# Mutations of a minibinder against a bacterial DUF2203 protein

A valine, set among the charged side chains of a helix, marks the site where an 86-residue minibinder meets its target, a bacterial DUF2203 domain-containing protein. All structures here are computed, and each mutation's effect is judged from the modelled interface rather than measured.

Target sequence: MRLFTVEEARAVLRTLLPEIGRMVAAARRAEQLERRIVAAARTAAKNGHMRDRIPPQDEAGPGELEELRSVLQASLRTIAAAGVEVKDLRRGLVDFPAERAGEVVYLCYEYGEPDIQSWHPADTGYAGRRPLSEF

Starting binder: SKEAAELIRIIAALIEVNGSDISSEKLREKASKADTKSEEDATEEDVKAVIEYMSDEDLDVVYLAAKAIDKKAAKLFLKLAKKVKQ

Predicted complex (target, then binder):
């Protein structure tokens, strides 16, 4: 497991920002498409339609959803190869393992924030995030 | 697995489509917990844990949606649903 200093994490984040952005965009679009498919399935089930008769969701070429999943997989591999953990695809929430006072903690970033500005203990996750002034 | 992660995303979408007055609080809690996992970390056990709290109607909807999205995920869902609901 790679442990980052604050400065190392910030440098790697700047390199990964385009990839995190692509991940977020693909994840949000995929969620939108999945919700549409599920809504159609729910409507069909409520109206007594046969389950096999739901219209195909892919109305354009090989399937936008399949392409989006390929993008997500590639983005996740790239981010993980840098030693970074993705905690939420759609929010673009990522964690950089770090050390504080002899314990593993996480420097955290959510896509849209200007930089890494917080950390959290391993056991609390993002909900326990604290400012870098307390790092 | 890829298939387990897809099923969890479909179940999360169902909960969103259903709204708070249709999906039980327990189902929402279990699905939300499973949905925090990456595609590589999601397991069949994660899916089974969520299936326990799904109604028969929800099971049908997820199966139909899965068939439209990913046939392998649909086959996995049917297998897991039979195991949990037997």
């Amino acid at each position: 497991m790679r442990l980052f200093t604050v400065e190392e994490a910030r440098a790697v984040l700047r390199t990964l920002l385009p990839e995190i952005g692509r991940m977020v965009a693909a994840a949000r679009r995929a969620e939108q498409l999945e919700r549409r498919i599920v809504a159609a399935a729910r409507t069909a089930a409520k109206n007594g339609h046969m389950r096999d008769r739901i219209p195909p969701q892919d109305e354009a070429g090989p399937g936008e959803l399949e392409e989006l999943r390929s993008v997500l997989q590639a983005s996740l591999r790239t981010i993980a190869a840098a030693g970074v953990e993705v905690k939420d695809l759609r929010r673009g929430l990522v964690d950089f393992p770090a050390e504080r006072a002899g314990e593993v903690v996480y420097l955290c970033y959510e896509y849209g924030e200007p930089d890494i500005q917080s950390w959290h203990p391993a056991d609390t996750g993002y909900a326990g995030r604290r400012p870098l002034s307390e790092f | 697995s890829k298939e387990a992660a897809e099923l969890i995303r479909i179940i999360a979408a169902l909960i969103e489509v259903n709204g708070s007055d249709i999906s039980s609080e327990k189902l929402r809690e279990k699905a939300s917990k499973a949905d925090t996992k990456s595609e590589e970390d999601a397991t069949e056990e994660d899916v089974k844990a969520v299936i326990e709290y799904m109604s028969d109607e929800d099971l049908d909807v997820v199966y139909l949606a899965a068939k439209a999205i990913d046939k392998k995920a649909a086959k996995l869902f049917l297998k897991l649903a039979k195991k949990v609901k037997q």

Initially, binder L14, V17 and A65 gather around this valine, target V38, while binder I69 rests on target I37 and L65. Salt bridges reach target E34, R35, R51, R69 and R90. Mutations always refer to the binder, and each candidate is compared with the template, the best design up to that point.

## K67L

K67L leaves predicted binding about unchanged, and the template stays. In helix 4, the lysine only grazes target D52, whereas leucine lies against target R51. Binder D60 and L64 lose their contacts with R51, so the gains and losses may cancel.

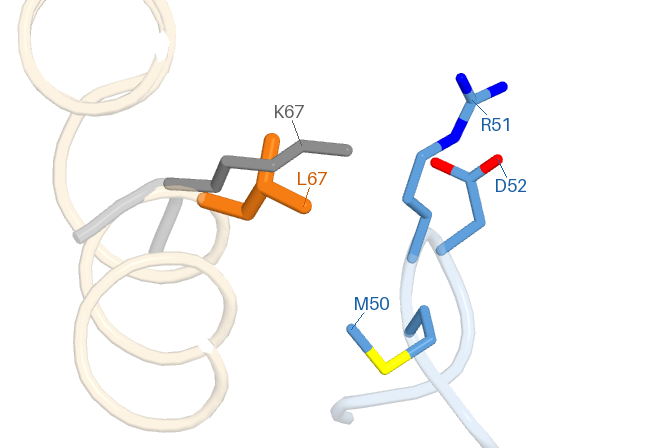
K67L near target M50, R51 and D52, with the old side chain gray, the new one orange and target residues blue. Each close-up shows one of several predicted models, with close polar atoms joined by dashes; the text counts only contacts that most of the models share.

## E6H

E6H is far more likely to bind, by the model, and becomes the template. The helix 1 glutamate forms a salt bridge with target R69 but sits close to the like charge of target E34. Histidine keeps the packing against R69 and hydrogen-bonds to it, plausibly relieving the repulsion without giving up the partner. Binder T36 also gains contact with target V86 and K87.

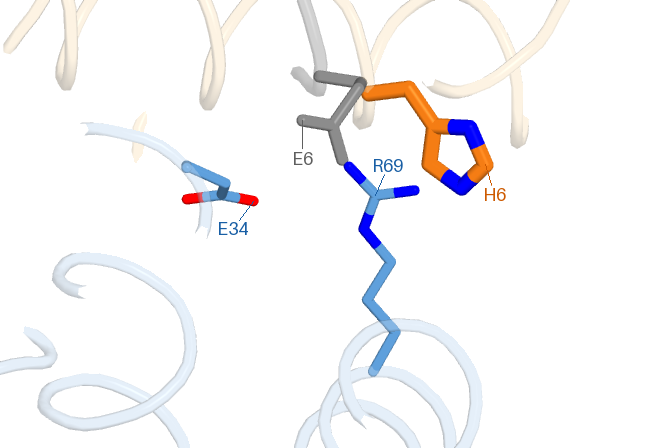
E6H beside target E34 and R69.

## A68K

A68K ranks far lower. Alanine in helix 4 scarcely reaches target I37, and lysine packs against it, but the binder shifts and its H6 leaves target R69. The longer side chain may be hard to accommodate in this template.

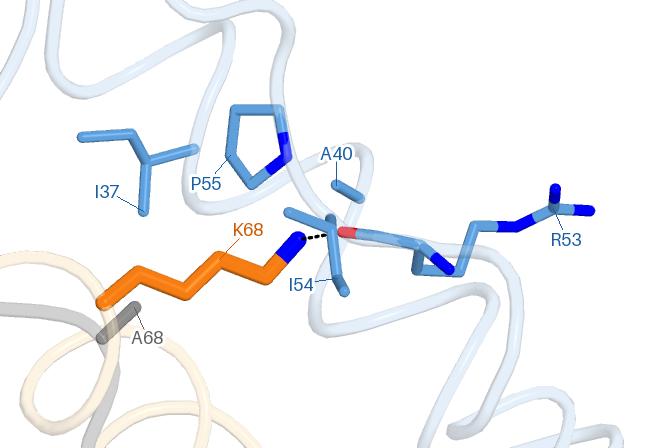
A68K with target I37, I54 and P55.

## S38E

The predicted effect of S38E is negative. The loop serine brushes target Q73 and L76, while glutamate packs against L76 and R77 and hydrogen-bonds to the R77 backbone. Binder R9 trades target L72 for a salt bridge with target E34. These contacts do not explain the decline.

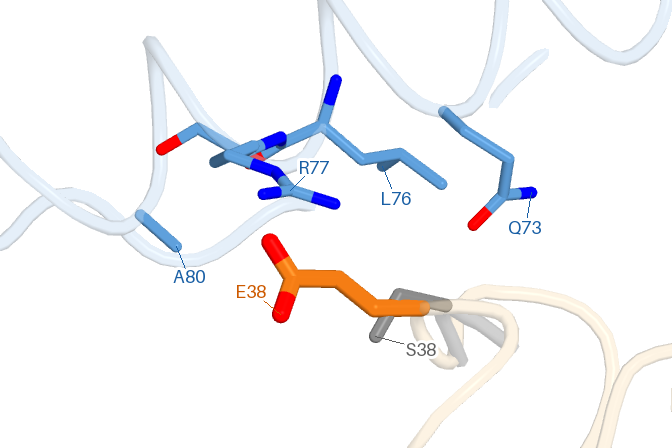
S38E near target Q73, L76 and R77.

## R9I/K33R

R9I/K33R is computed to be strongly unfavorable, with no reliable pose. In the template, R9 in helix 1 lies against target L72, and K33 in helix 2 has no stable partner. Replacing the interface arginine is the likelier cause, though neither mutation is tested alone.

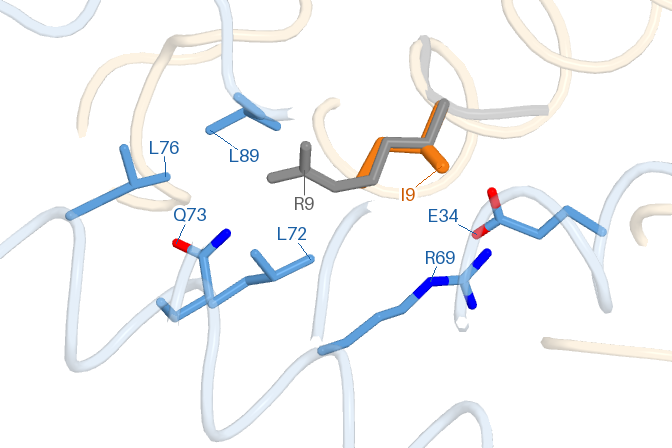
R9I among target E34, R69, L72 and L76.

## R9L/E16V

R9L/E16V ranks far lower, and the model cannot place it with confidence. It removes R9 from target L72, and E16 from its place against target R35, near the like charge of target E31. Position 9 may need a long, charged side chain, although E16V could contribute.

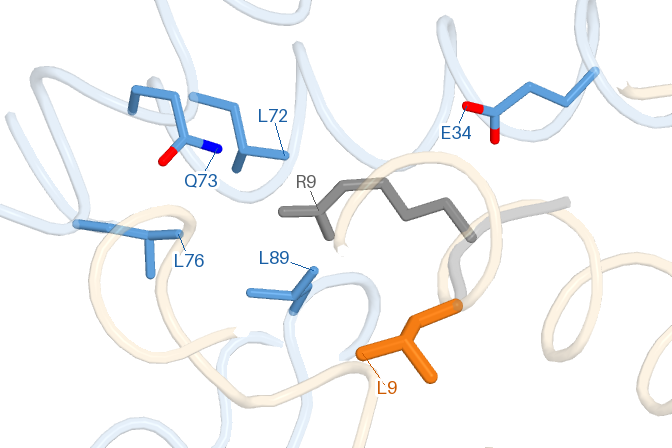
R9L laid onto the template's pose, with target E34, L72 and L76.

## K2F

With K2F, predicted binding is greatly reduced. The helix 1 lysine forms a salt bridge with target E66, whereas phenylalanine finds no lasting contact. The pose moves, and binder H6 gives up target R69 for a hydrogen bond to target E34.

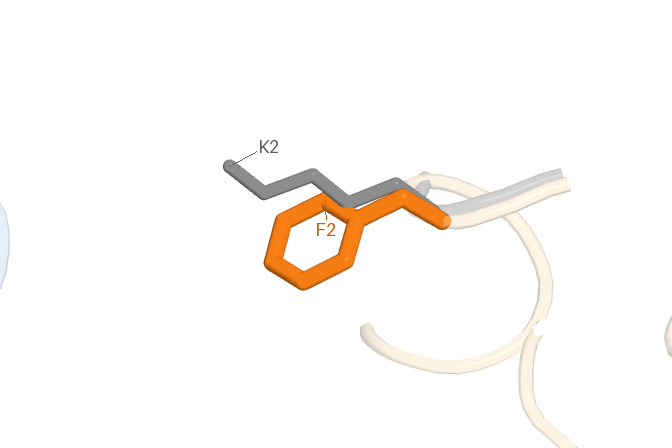
K2F, with the template laid onto the candidate's pose and no target residue close enough to draw.

## N18I

N18I is much less likely to bind, by the model. The helix 1 asparagine hydrogen-bonds to target R42. Isoleucine packs against target V38 but can hydrogen-bond to R42 only through its backbone. The binder shifts and its H6 loses target R69, suggesting that the polar side chain helps set the pose.

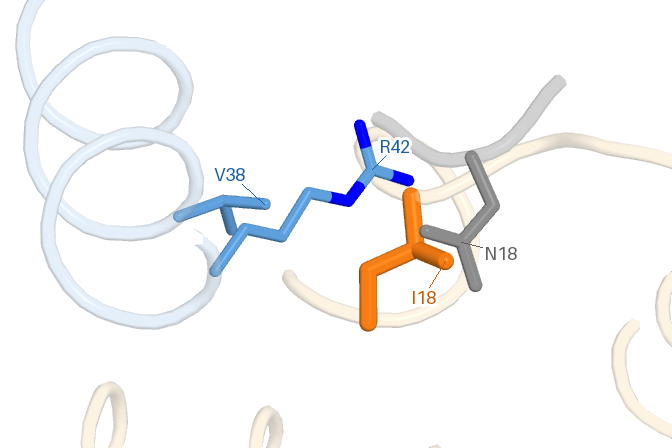
N18I beside target V38 and R42, with the template laid onto the candidate's pose.

## E40K

E40K has a large negative predicted effect. The loop glutamate lies against target R77, while lysine makes no consistent contact, and binder T36 loses target V86. A positive charge probably suits this arginine's surroundings poorly.

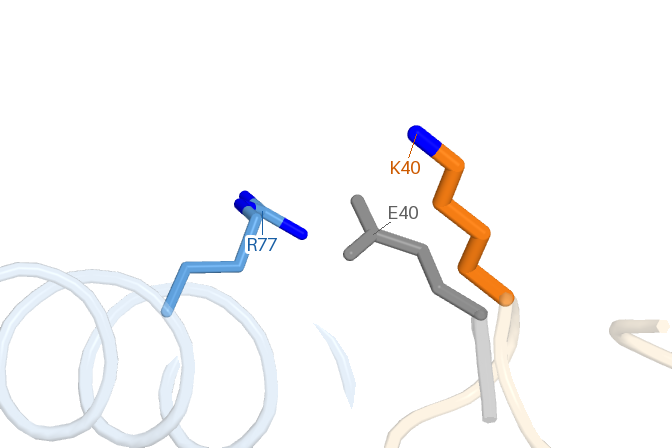
E40K near target R77.

## A12M/V62A

A12M/V62A ranks higher and is carried forward as the template. In helix 1, methionine just reaches target R90, where alanine has no regular contact. Position 62 in helix 4 has no steady partner with either side chain. Binder R9 regains a salt bridge with target E34, which may help, but neither mutation can be credited separately.

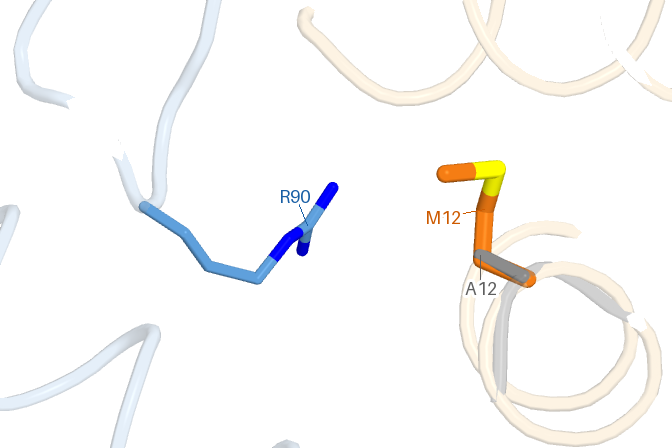
A12M near target R90.

## L14P/I69V

L14P/I69V is computed to be highly unfavorable and yields no dependable pose. L14 in helix 1 normally covers target V38, and I69 in helix 4 covers target I37 and L65. Proline probably disrupts the helix, while valine shortens a nonpolar contact; their effects are not separated.

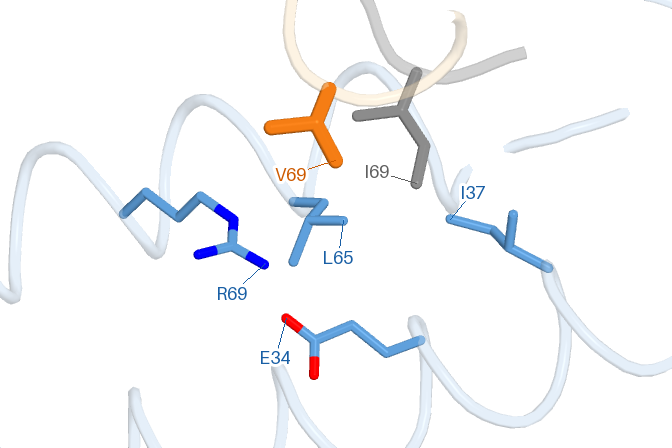
I69V with target E34, I37, L65 and R69.

## K2F on the updated template

K2F again ranks far lower. Here the lysine has no persistent contact, phenylalanine only skims target R69, and binder L64 loses target A41. A broken salt bridge therefore cannot account for both K2F results, and the cause remains unclear.

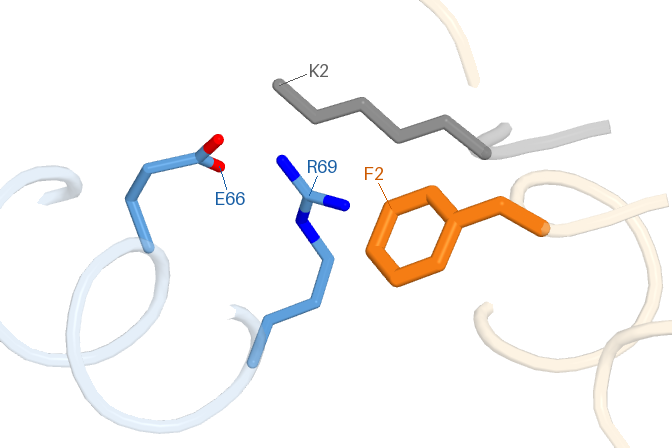
K2F near target E66 and R69.

## A13R/I69Q

Predicted binding falls sharply with A13R/I69Q. In helix 1, alanine fits against target E34 and R35; arginine instead contacts target E31 and forms a salt bridge with E34. Glutamine keeps target I37 and hydrogen-bonds to target R69 but loses target L65. Binder N18 and D35 also lose their bonds to target R42 and R90, respectively, so the new polar contacts seem a poor exchange.

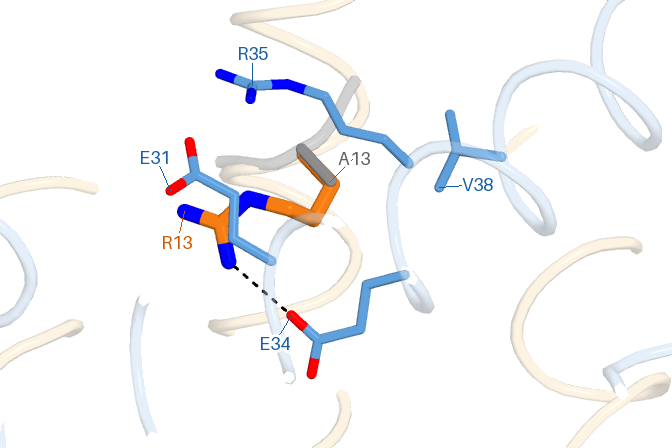
A13R among target E31, E34, R35 and V38.

## L14Y/L64I

L14Y/L64I is less likely to bind, by the model. Tyrosine retains leucine's contact with target V38. In helix 4, isoleucine keeps target A41 and A45 but loses target A44 and R51. Either the reduced reach or the bulkier ring could be responsible.

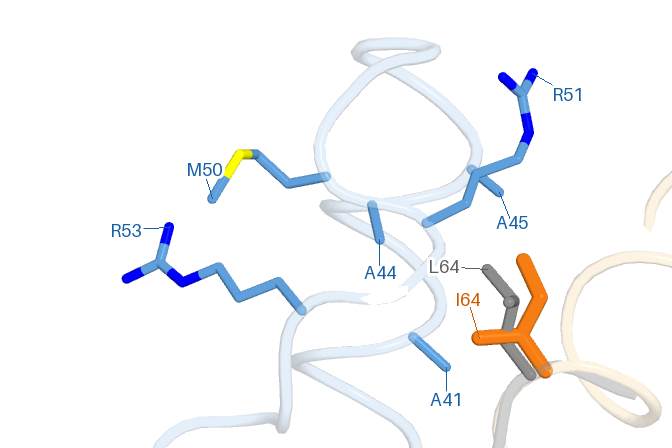
L64I with target A41, A44, A45 and R51.

## L14Q/K67R

For L14Q/K67R, the predicted effect is strongly negative. Glutamine still meets target V38, and arginine grazes target D52 and I54 where lysine has no stable contact. Binder N18 loses its hydrogen bond to target R42. A polar amide against valine is a plausible cost, though it is not isolated.

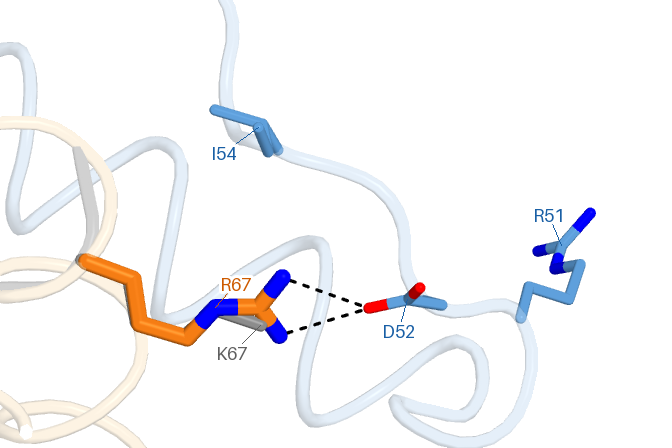
K67R near target R51, D52 and I54.

## R9K/E16A/S38E/A68K

R9K/E16A/S38E/A68K improves predicted binding and becomes the template. K9 gives up arginine's salt bridge with target E34 and lies near the like charge of target R90 rather than R69. A16 keeps contact with target R35 without placing an acid beside target E31. E38 now forms a salt bridge with target R77 as binder E40 loses its own, and K68 packs against target I37 and I54.

S38E and A68K each rank lower alone on an earlier template, so their effects may depend on context or be outweighed here. No single mutation can take the credit.

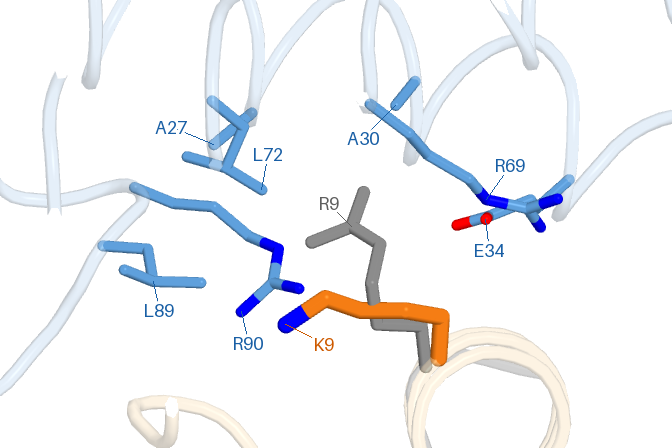
R9K among target E34, R69, L72 and R90.

## H6Y/E38S/L64E/I69Q

H6Y/E38S/L64E/I69Q ranks far lower, and its pose shifts. Tyrosine stays against target R69, but serine exchanges the salt bridge with target R77 for contact with L76. E64 meets target A41 instead of A45, and Q69 keeps target I37 while losing L65. Polar groups on nonpolar surfaces and the lost bridge may all contribute.

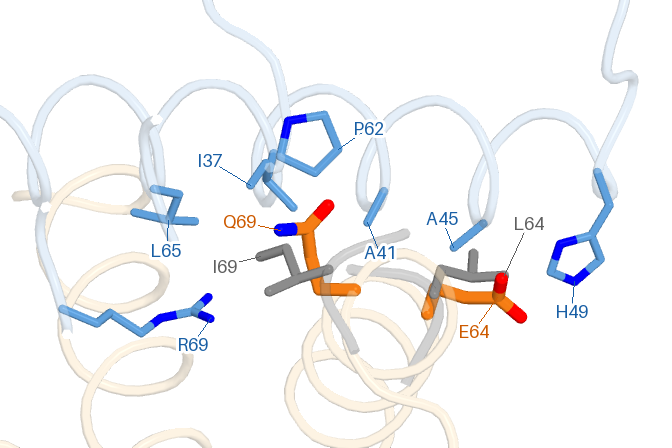
I69Q and L64E with target I37, A41, A45 and L65.

## I69L

I69L has essentially no predicted effect, so the template is retained. Leucine keeps target I37 but loses target L65, suggesting that the L65 contact is dispensable when the side chain remains similarly large and nonpolar.

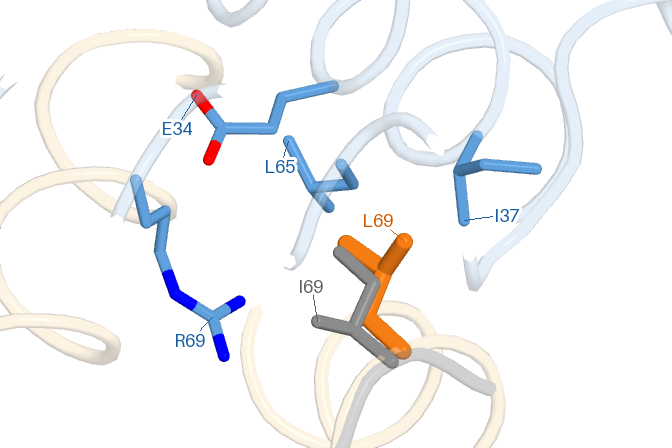
I69L beside target I37, L65 and R69.

## K9Y/A13N/L14F/K37I

K9Y/A13N/L14F/K37I is computed to be very unfavorable, and no trustworthy pose emerges. It replaces K9 near target R90, A13 against target E34 and R35, L14 against target V38, and the loop residue K37, which brushes target L76. Enlarging several helix 1 side chains together may crowd the interface.

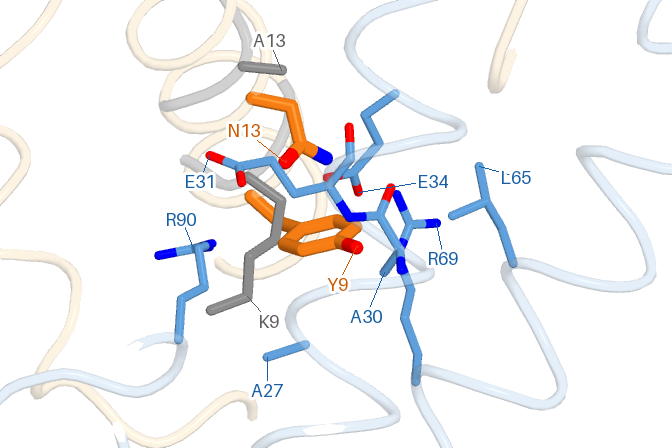
K9Y and A13N laid onto the template's pose, with target E31, E34, R69 and R90.

## The resulting design

The best design overall carries E6H/R9K/A12M/E16A/S38E/V62A/A68K. It ranks far higher than the starting binder, and its interface is predicted with confidence.

Final binder: SKEAAHLIKIIMALIAVNGSDISSEKLREKASKADTKEEEDATEEDVKAVIEYMSDEDLDVAYLAAKKIDKKAAKLFLKLAKKVKQ

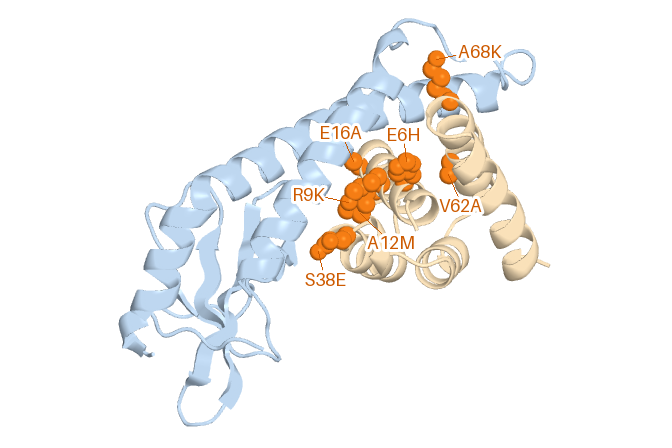
The whole final complex, with the target pale blue, the binder pale orange and side chains that differ from the start as orange spheres.

## What the predictions favor at this site

The predictions favor a nonpolar center. Binder L14, V17 and A65 cover target V38, V61 and L64 rest around target A41 and A45, and isoleucine or leucine at 69 meets target I37. Alanines at 13 and 16 fit against target R35.

Around this center, the target's arginines favor polar partners. Histidine at binder position 6 suits R69 better than glutamate does, probably because target E34 is close. Binder N18 pairs with R42, D35 with R90, and an acidic loop carrying E38 and E40 faces R77. Binder T36 adds packing against target V86, K87 and L89.

The model disfavors phenylalanine at 2, isoleucine at 18 and lysine at 40. With less certainty, because these are tested only in combinations, it argues against uncharged replacements for arginine or lysine at 9, enlarging A13, replacing L14, and polar residues at 64 or 69. Added contacts alone are a poor guide, since several candidates gain them while disturbing the rest of the modelled interface.